# Shaping a nanobody against an SseB C-terminal domain

A phenylalanine on a strand of the target offers a binder two things: a ring to lean on and a backbone to hydrogen-bond with. The target is the SseB protein C-terminal domain-containing protein of Arenimonas oryziterrae. All structures and binding changes here are computed predictions, unconfirmed by measurement.

Target sequence: MSAEWEQLDRTAKSAMTAVLKKYRDVQCAYLLKRFDEGGVSHFTLSIVFDGEANSEAINAAISAFAGVAPPEKELEVLLLTPDLQRKVIAQAKAEPFYVRD

Starting nanobody: QVQLVESGGGLVRPGGSLRLSCAASGSTDNIYYMGWYRQAPGKQRELVARITFTGITEYADSVKGRFTISRDNAKNAVYLQMNSLKPEDTAVYYCNALQIRGDLYDYWGQGTQVTVSS

Predicted starting complex, target first:
């Protein structure tokens, strides 16, 4: 639990950063491990937009993840809709892997 | 560590009502979602209802208008009021909580049986 997940975490964040920086309406993004009783079950991507969610940016990030992950590794998308929900993630010490300049 | 304890399941006739309760204990800060999933024999576990700590709700289409989820943040408890129960609602109901602590942590209760039968 594992060097495999940590290596995928690093490579996925790098690949997704490269595509997300092309979308000016992306403020920041989080890639979080989702844990259950059996350990890490999958990654969860959450992207914060200036306004409405941009499905092109989300799909680009999903494709970038798929390009570096084994096919059996799933990516869940969790949309942050209200500002309060985003604030709670920050208060819970989650750190973004990407922040717009 | 979060422990979830469900209660309120049972046997009821079609058209009846039940109220499920779930209390969270342990290290319960930053619980984002609390909710209920169900699993009938031979089926996948499915979301029934969940509620954020700010009160935003999500329901499965099959239960909308019949089930109501509510949450008491002071008690770290979630409730499911189930009205107009149908035989199709028969399942084991599991309490779930999603905690945010740098990463995301799912916790599950042991489940409570709901049986809707003549």
């Amino acid at each position: 639990m594992s060097a495999e997940w940590e290596q995928l975490d690093r490579t996925a964040k790098s690949a997704m950063t490269a595509v997300l920086k092309k979308y000016r309406d992306v403020q920041c993004a989080y890639l979080l491990k989702r844990f259950d009783e059996g350990g890490v079950s999958h990654f969860t991507l959450s992207i914060v937009f200036d306004g409405e969610a941009n499905s092109e940016a989300i799909n680009a990030a999903i494709s970038a993840f798929a390009g570096v992950a084994p096919p059996e590794k799933e990516l869940e998308v969790l949309l942050l809709t209200p500002d309060l929900q985003r604030k709670v993630i920050a208060q819970a010490k989650a750190e973004p892997f990407y922040v717009r300049d | 560590q979060v422990q979830l304890v469900e209660s309120g399941g049972g046997l009821v006739r079609p058209g009846g009502s039940l109220r499920l309760s779930c209390a969270a204990s342990g290290s319960t800060d930053n619980i984002y979602y609390m909710g209920w999933y169900r699993q009938a024999p031979g089926k996948q576990r499915e979301l029934v209802a969940r509620i954020t700590f700010t009160g935003i709700t999500e329901y499965a289409d099959s239960v909308k208008g019949r089930f109501t989820i509510s949450r008491d943040n002071a008690k770290n408890a979630v409730y499911l009021q189930m009205n107009s129960l149908k035989p199709e609602d028969t399942a084991v109901y599991y309490c779930n909580a999603l905690q945010i602590r740098g990463d995301l942590y799912d916790y599950w209760g042991q489940g409570t049986q709901v049986t809707v039968s003549s």

Numbering is sequential along each chain, with no antibody scheme. Every replacement is in the binder, whose loops are CDR1, CDR2 and CDR3. Each mutant is made from and compared with the reference, the best design so far, which changes only where stated.

## The strand around F35 and the loop at A92

Does Y to V at position 105, where the tyrosine rests on target F35, make this binder stickier? No, it is predicted to be far less sticky. No reliable pose emerges, perhaps because valine cannot cover F35 as a ring does.

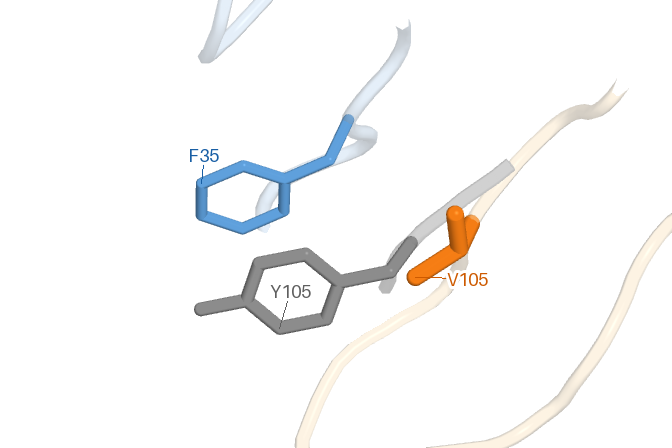
Y to V at position 105 beside target F35, with the old side chain gray, the new one orange and the target blue. Throughout, dashed lines are the polar contacts of just the one model drawn; a bond that most other predictions lack is treated as absent in the text.

Binder N30, in CDR1, touches target A92. Does N to T at position 30 help, hurt or make no difference? It hurts predicted binding. The pose is uncertain, though threonine's branch near the backbone may fit poorly here.

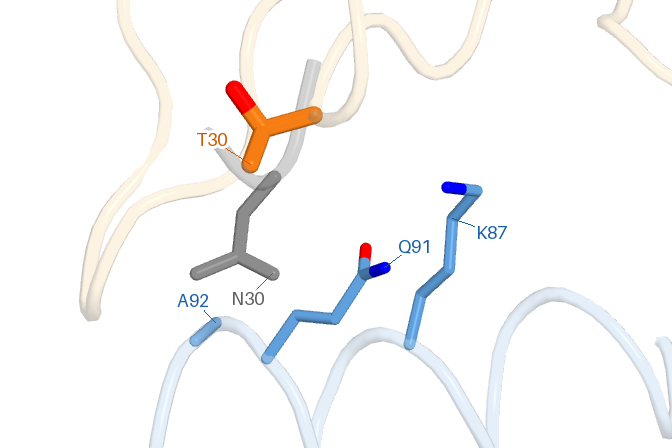
N to T at position 30, with target K87, Q91 and A92.

Binder Y32 has no steady partner, while I100 lies against target A92. Would Y to T at position 32 with I to V at position 100 tighten or loosen the grip? Loosen it greatly, the prediction says. With no dependable pose, this mutant alone cannot tell which replacement is responsible.

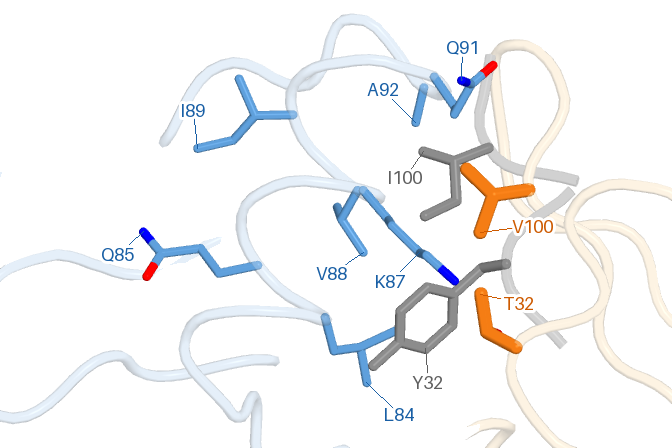
Y to T at position 32 and I to V at position 100, near target L84, K87, V88 and A92.

Binder L104 nestles among target L32, R34 and T44, its backbone bonded to K33 and F35; binder T54 makes no lasting contact. Is T to S at position 54 with L to K at position 104 tolerated? No, much predicted affinity is lost. The binder cannot be placed with confidence, and burying lysine's charge in leucine's seat is a plausible cause.

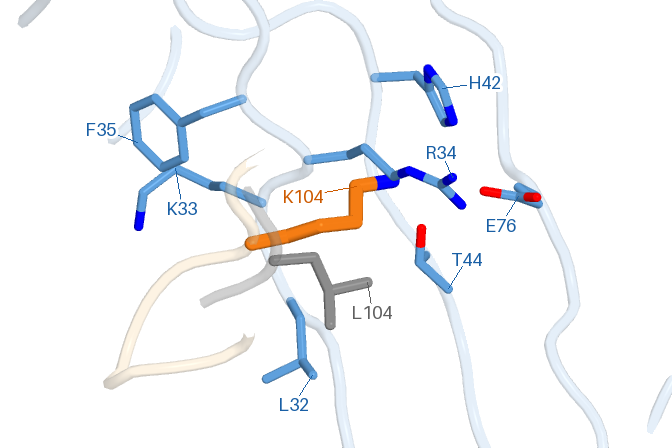
L to K at position 104, laid onto the reference pose, with target L32, R34 and T44.

Binder D103 touches target K33 and F35, holding K33 by a salt bridge and a hydrogen bond to its backbone; binder T52 has no regular partner. What does T to Q at position 52 with D to L at position 103 do to the complex? It sharply weakens the modelled complex. No clear pose remains, possibly because leucine can make neither polar link.

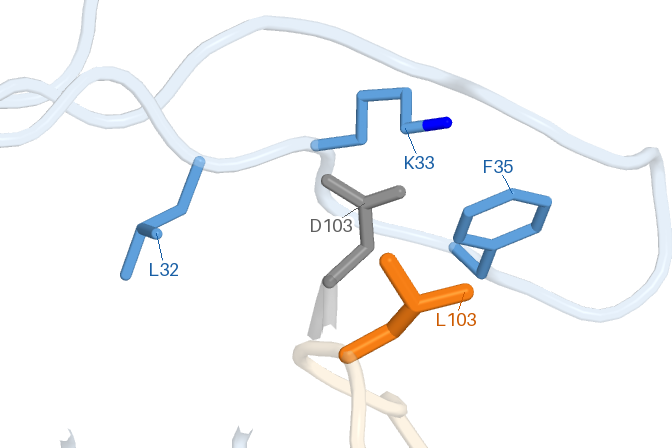
D to L at position 103, with target L32, K33 and F35.

Does T to V at the unengaged position 54, with Y to D at position 105 beside target F35, make the binder stickier? No, it is computed to be much less sticky. The pose is unresolved, but losing the ring at 105 is again a reasonable suspect.

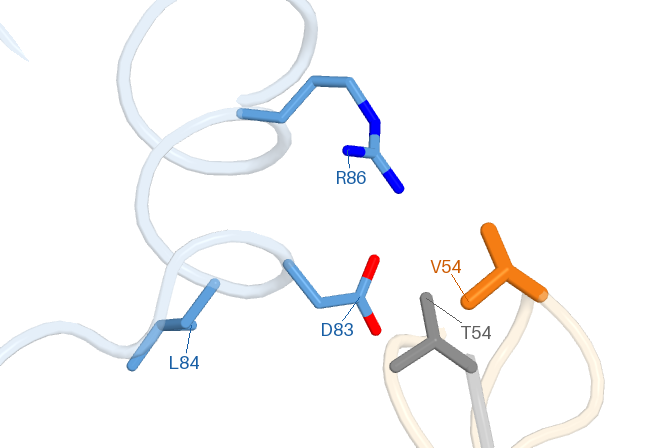
T to V at position 54, with target D83, L84 and R86.

Binder Y105 leans on target F35, while binder D106 bonds to that residue's backbone and salt-bridges to target R34. How does Y to F at position 105 with D to E at position 106 rate? About neutral in prediction, so the reference stays. Those contacts survive, suggesting that the tyrosine hydroxyl is dispensable. However, E106 nears the like charge of target D36, and binder L98 leaves R34.

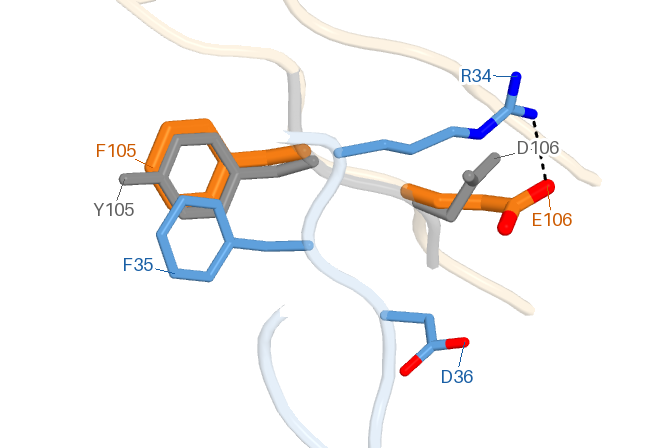
Y to F at position 105 and D to E at position 106, with target R34, F35 and D36.

Would D to W at position 106, the partner of target R34, tighten or loosen the grip? It is expected to loosen it severely. No trustworthy pose appears; a bulky ring probably suits this charged patch poorly.

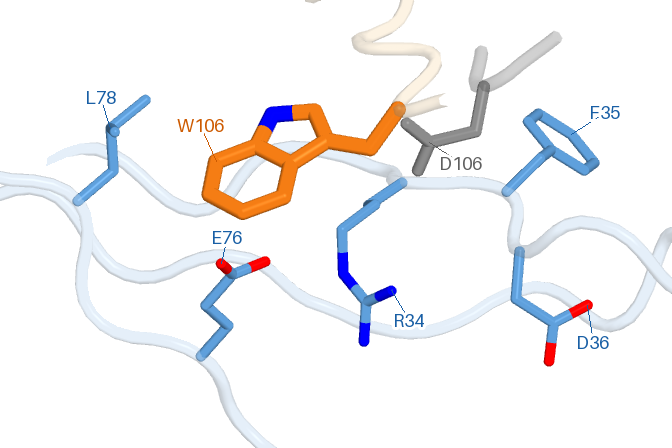
D to W at position 106, with target R34, D36 and E76.

## The helix from D83 to Q91

Is Y to I at position 32, where tyrosine has no steady contact, tolerated without loss of affinity? Yes, predicted affinity even improves, and this mutant becomes the reference. I32 settles against L84 and K87 on the target helix. Binder F53, I56 and I100 gain contact with target L84, T81 and Q91 respectively, although binder G102 and D103 lose hydrogen bonds to the target backbone. The smaller hydrophobic side chain seems to let CDR1 and CDR2 close on the helix.

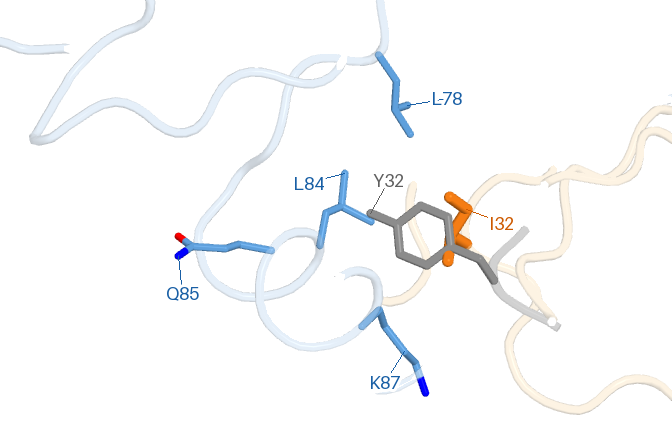
Y to I at position 32, with target L78, L84 and K87.

Binder I100 now sits against target V88, Q91 and A92. What does I to V at position 100 do to the strength of the complex? It weakens it greatly, by computation. Valine keeps the same neighbours, but contacts shift elsewhere: binder N30 and I32 lose target K87, while I32 gains V88. The missing methyl group may leave a gap that changes the binder's seating, though the contacts hardly explain so large a loss.

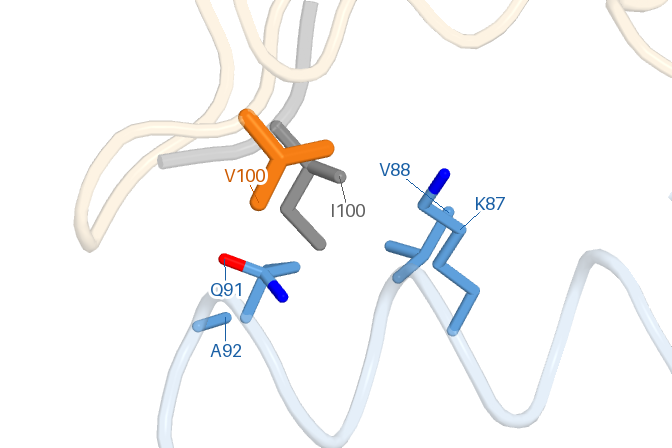
I to V at position 100, with target K87, V88, Q91 and A92.

## The strand surface around R34 and L78

Binder Y33 touches target L78, and binder L104 lies among target L32, R34 and T44. Does Y to L at position 33 with L to F at position 104 make the binder stickier? Yes, it is predicted to be stickier, and both enter the reference. F104 keeps leucine's contacts and also reaches target L78 and V88, while L33 only grazes L78. Binder T52 gains target D83 and L84 as F53 leaves L84. The ring at 104 may fill space vacated at 33, but neither replacement can be credited alone.

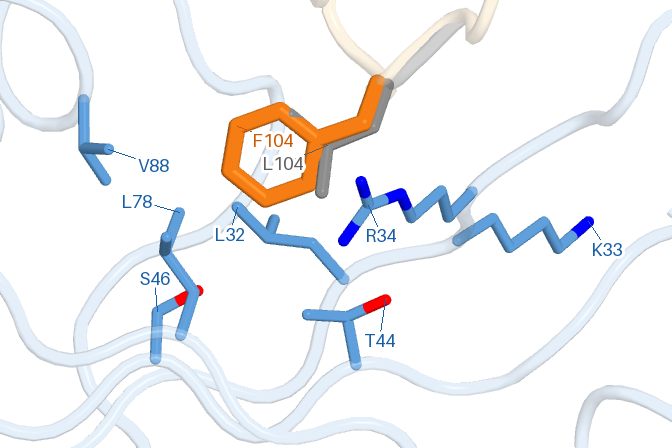
L to F at position 104, with target L32, R34, T44, L78 and V88.

Binder Y105 still covers target F35, and binder D106 pairs with target R34 close to the acidic E76. Does Y to M at position 105 with D to F at position 106 help or hurt? It hurts predicted binding badly. M105 still meets F35, and F106 lies against target R34, D36 and E76 without the salt bridge. Binder T52 and T54 lose their hydrogen bonds to target D83. New polar links to target E76 and Q91 apparently cannot offset these losses.

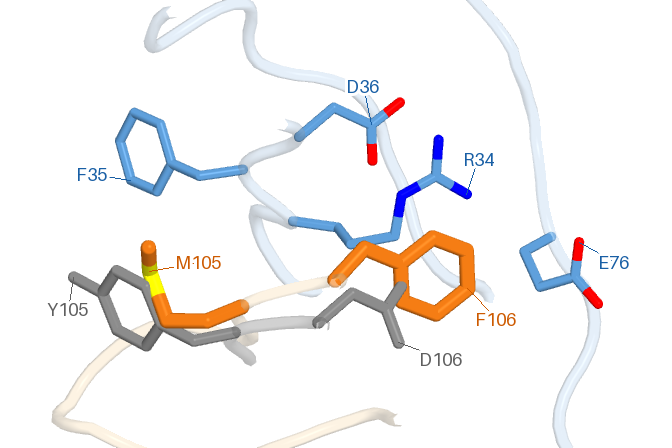
Y to M at position 105 and D to F at position 106, with target R34, F35, D36 and E76.

Binder F104 reaches from target L32 to V88, and binder D106 remains by target R34 and E76. Would F to L at position 104 with D to N at position 106 tighten or loosen the grip? Tighten it, in the model, making this the reference. L104 gives up target L78 and V88. N106 loses the salt bridge but stays against R34, keeps the backbone bond to F35 and hydrogen-bonds to target D36. Removing a negative charge near target acids may help, although the two replacements are not separated.

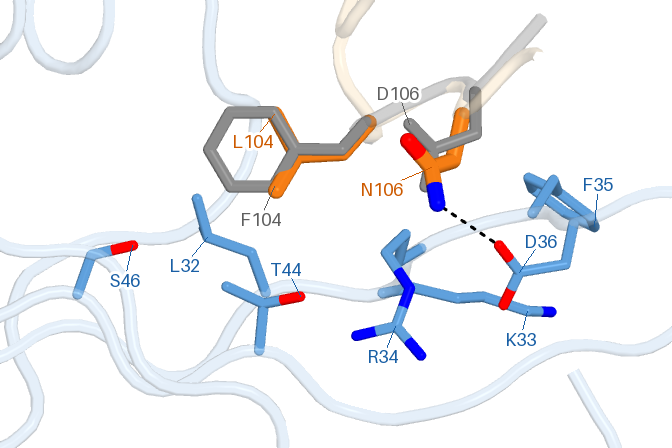
F to L at position 104 and D to N at position 106, with target L32, R34, F35 and D36.

## Across the helix and its neighbouring strands

Binder T52 hydrogen-bonds to target D83 and touches L84, while binder I100 meets target V88, Q91 and A92. Is T to R at position 52 with I to E at position 100 tolerated? No, computed affinity falls steeply. No convincing pose is found; arginine may crowd the helix, and glutamate brings charge to a largely nonpolar spot.

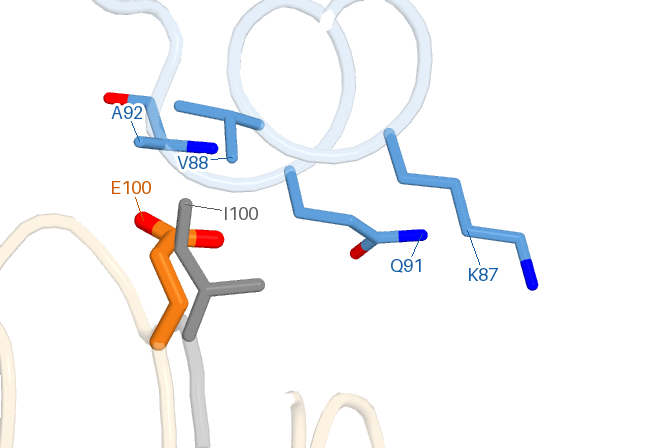
I to E at position 100, with target K87, V88, Q91 and A92.

Binder T54 also hydrogen-bonds to target D83. What does T to V at position 54, with I to R at position 100 beside target V88, do to the complex? It is predicted to weaken it greatly. The pose is again uncertain, and either the missing hydroxyl or the long, charged arginine could be responsible.

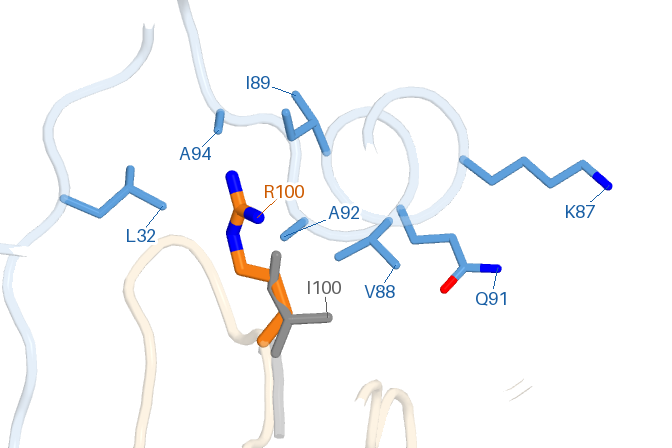
I to R at position 100, with target V88, Q91 and A92.

Binder L98 only brushes target L78, whereas binder L104 is seated on target L32, R34 and T44. Does L to H at both positions 98 and 104 make the binder stickier? No, far less sticky in prediction. H98 remains peripheral, and H104 keeps its neighbours and adds a hydrogen bond to T44, but binder G102 and D103 lose target K93. A polar ring at 104 may cost more to bury than its new bond repays.

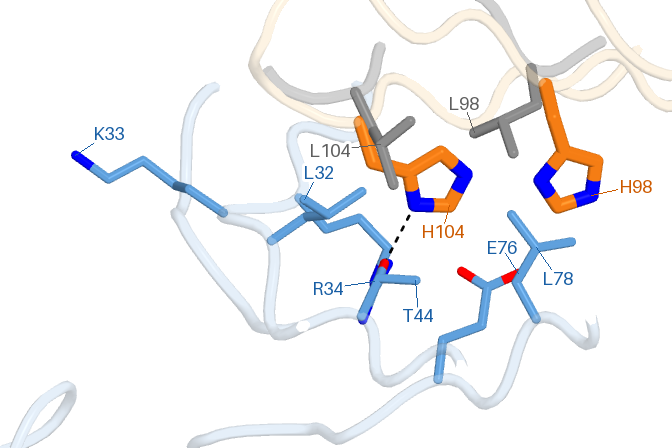
L to H at positions 98 and 104, with target L32, R34, T44, E76 and L78.

Binder N30 now hydrogen-bonds to target K87 and touches Q91. How does N to D at position 30 rate? Roughly neutral for predicted binding, so it is not kept. D30 forms a salt bridge with K87, but the Q91 contact and CDR3's links to target K93 disappear, perhaps cancelling the gain.

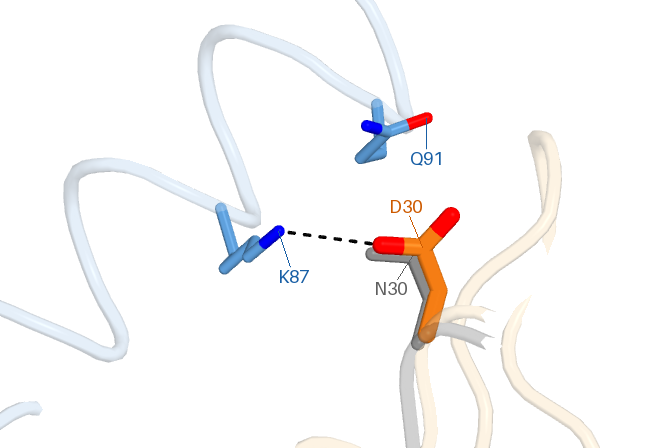
N to D at position 30, with target K87 and Q91.

## The whole interface

The best design carries Y to I at position 32, Y to L at position 33 and D to N at position 106. It has a confidently modelled interface and is predicted to bind far better than the start.

Final sequence: QVQLVESGGGLVRPGGSLRLSCAASGSTDNIILMGWYRQAPGKQRELVARITFTGITEYADSVKGRFTISRDNAKNAVYLQMNSLKPEDTAVYYCNALQIRGDLYNYWGQGTQVTVSS

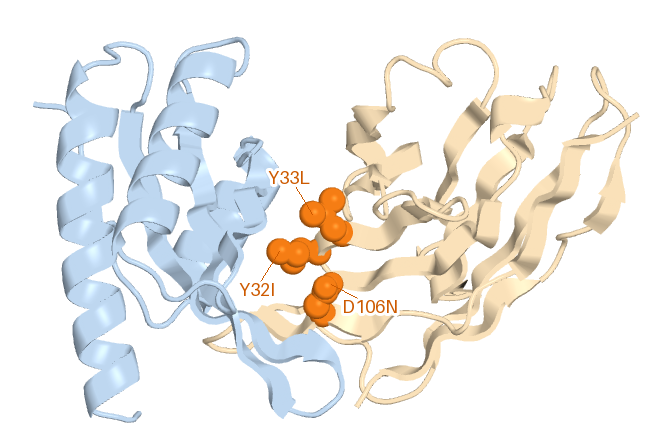
The final complex, with the target pale blue, the binder pale orange and side chains that differ from the start as orange spheres.

Along the target strand, the predictions favor a CDR3 whose backbone pairs with K33 and F35. They favor aspartate at binder position 103 near the target lysines, leucine or phenylalanine at 104, and an aromatic ring at 105. Position 106 suits a modest polar side chain, with asparagine in the best design.

On the target helix, they favor isoleucine at binder position 32, against L84 and K87, and at 100, against V88 and Q91. Binder L33 adds contact with target L84, threonines at 52 and 54 offer hydroxyls to target D83, and asparagine or aspartate at 30 meets target K87.

The predictions argue against valine at 100 or 105, threonine at 30 and large rings at 106. Charge at 100 or 104 also looks unfavorable, although that evidence, like the case for positions 52, 54 and 103, comes only from paired replacements.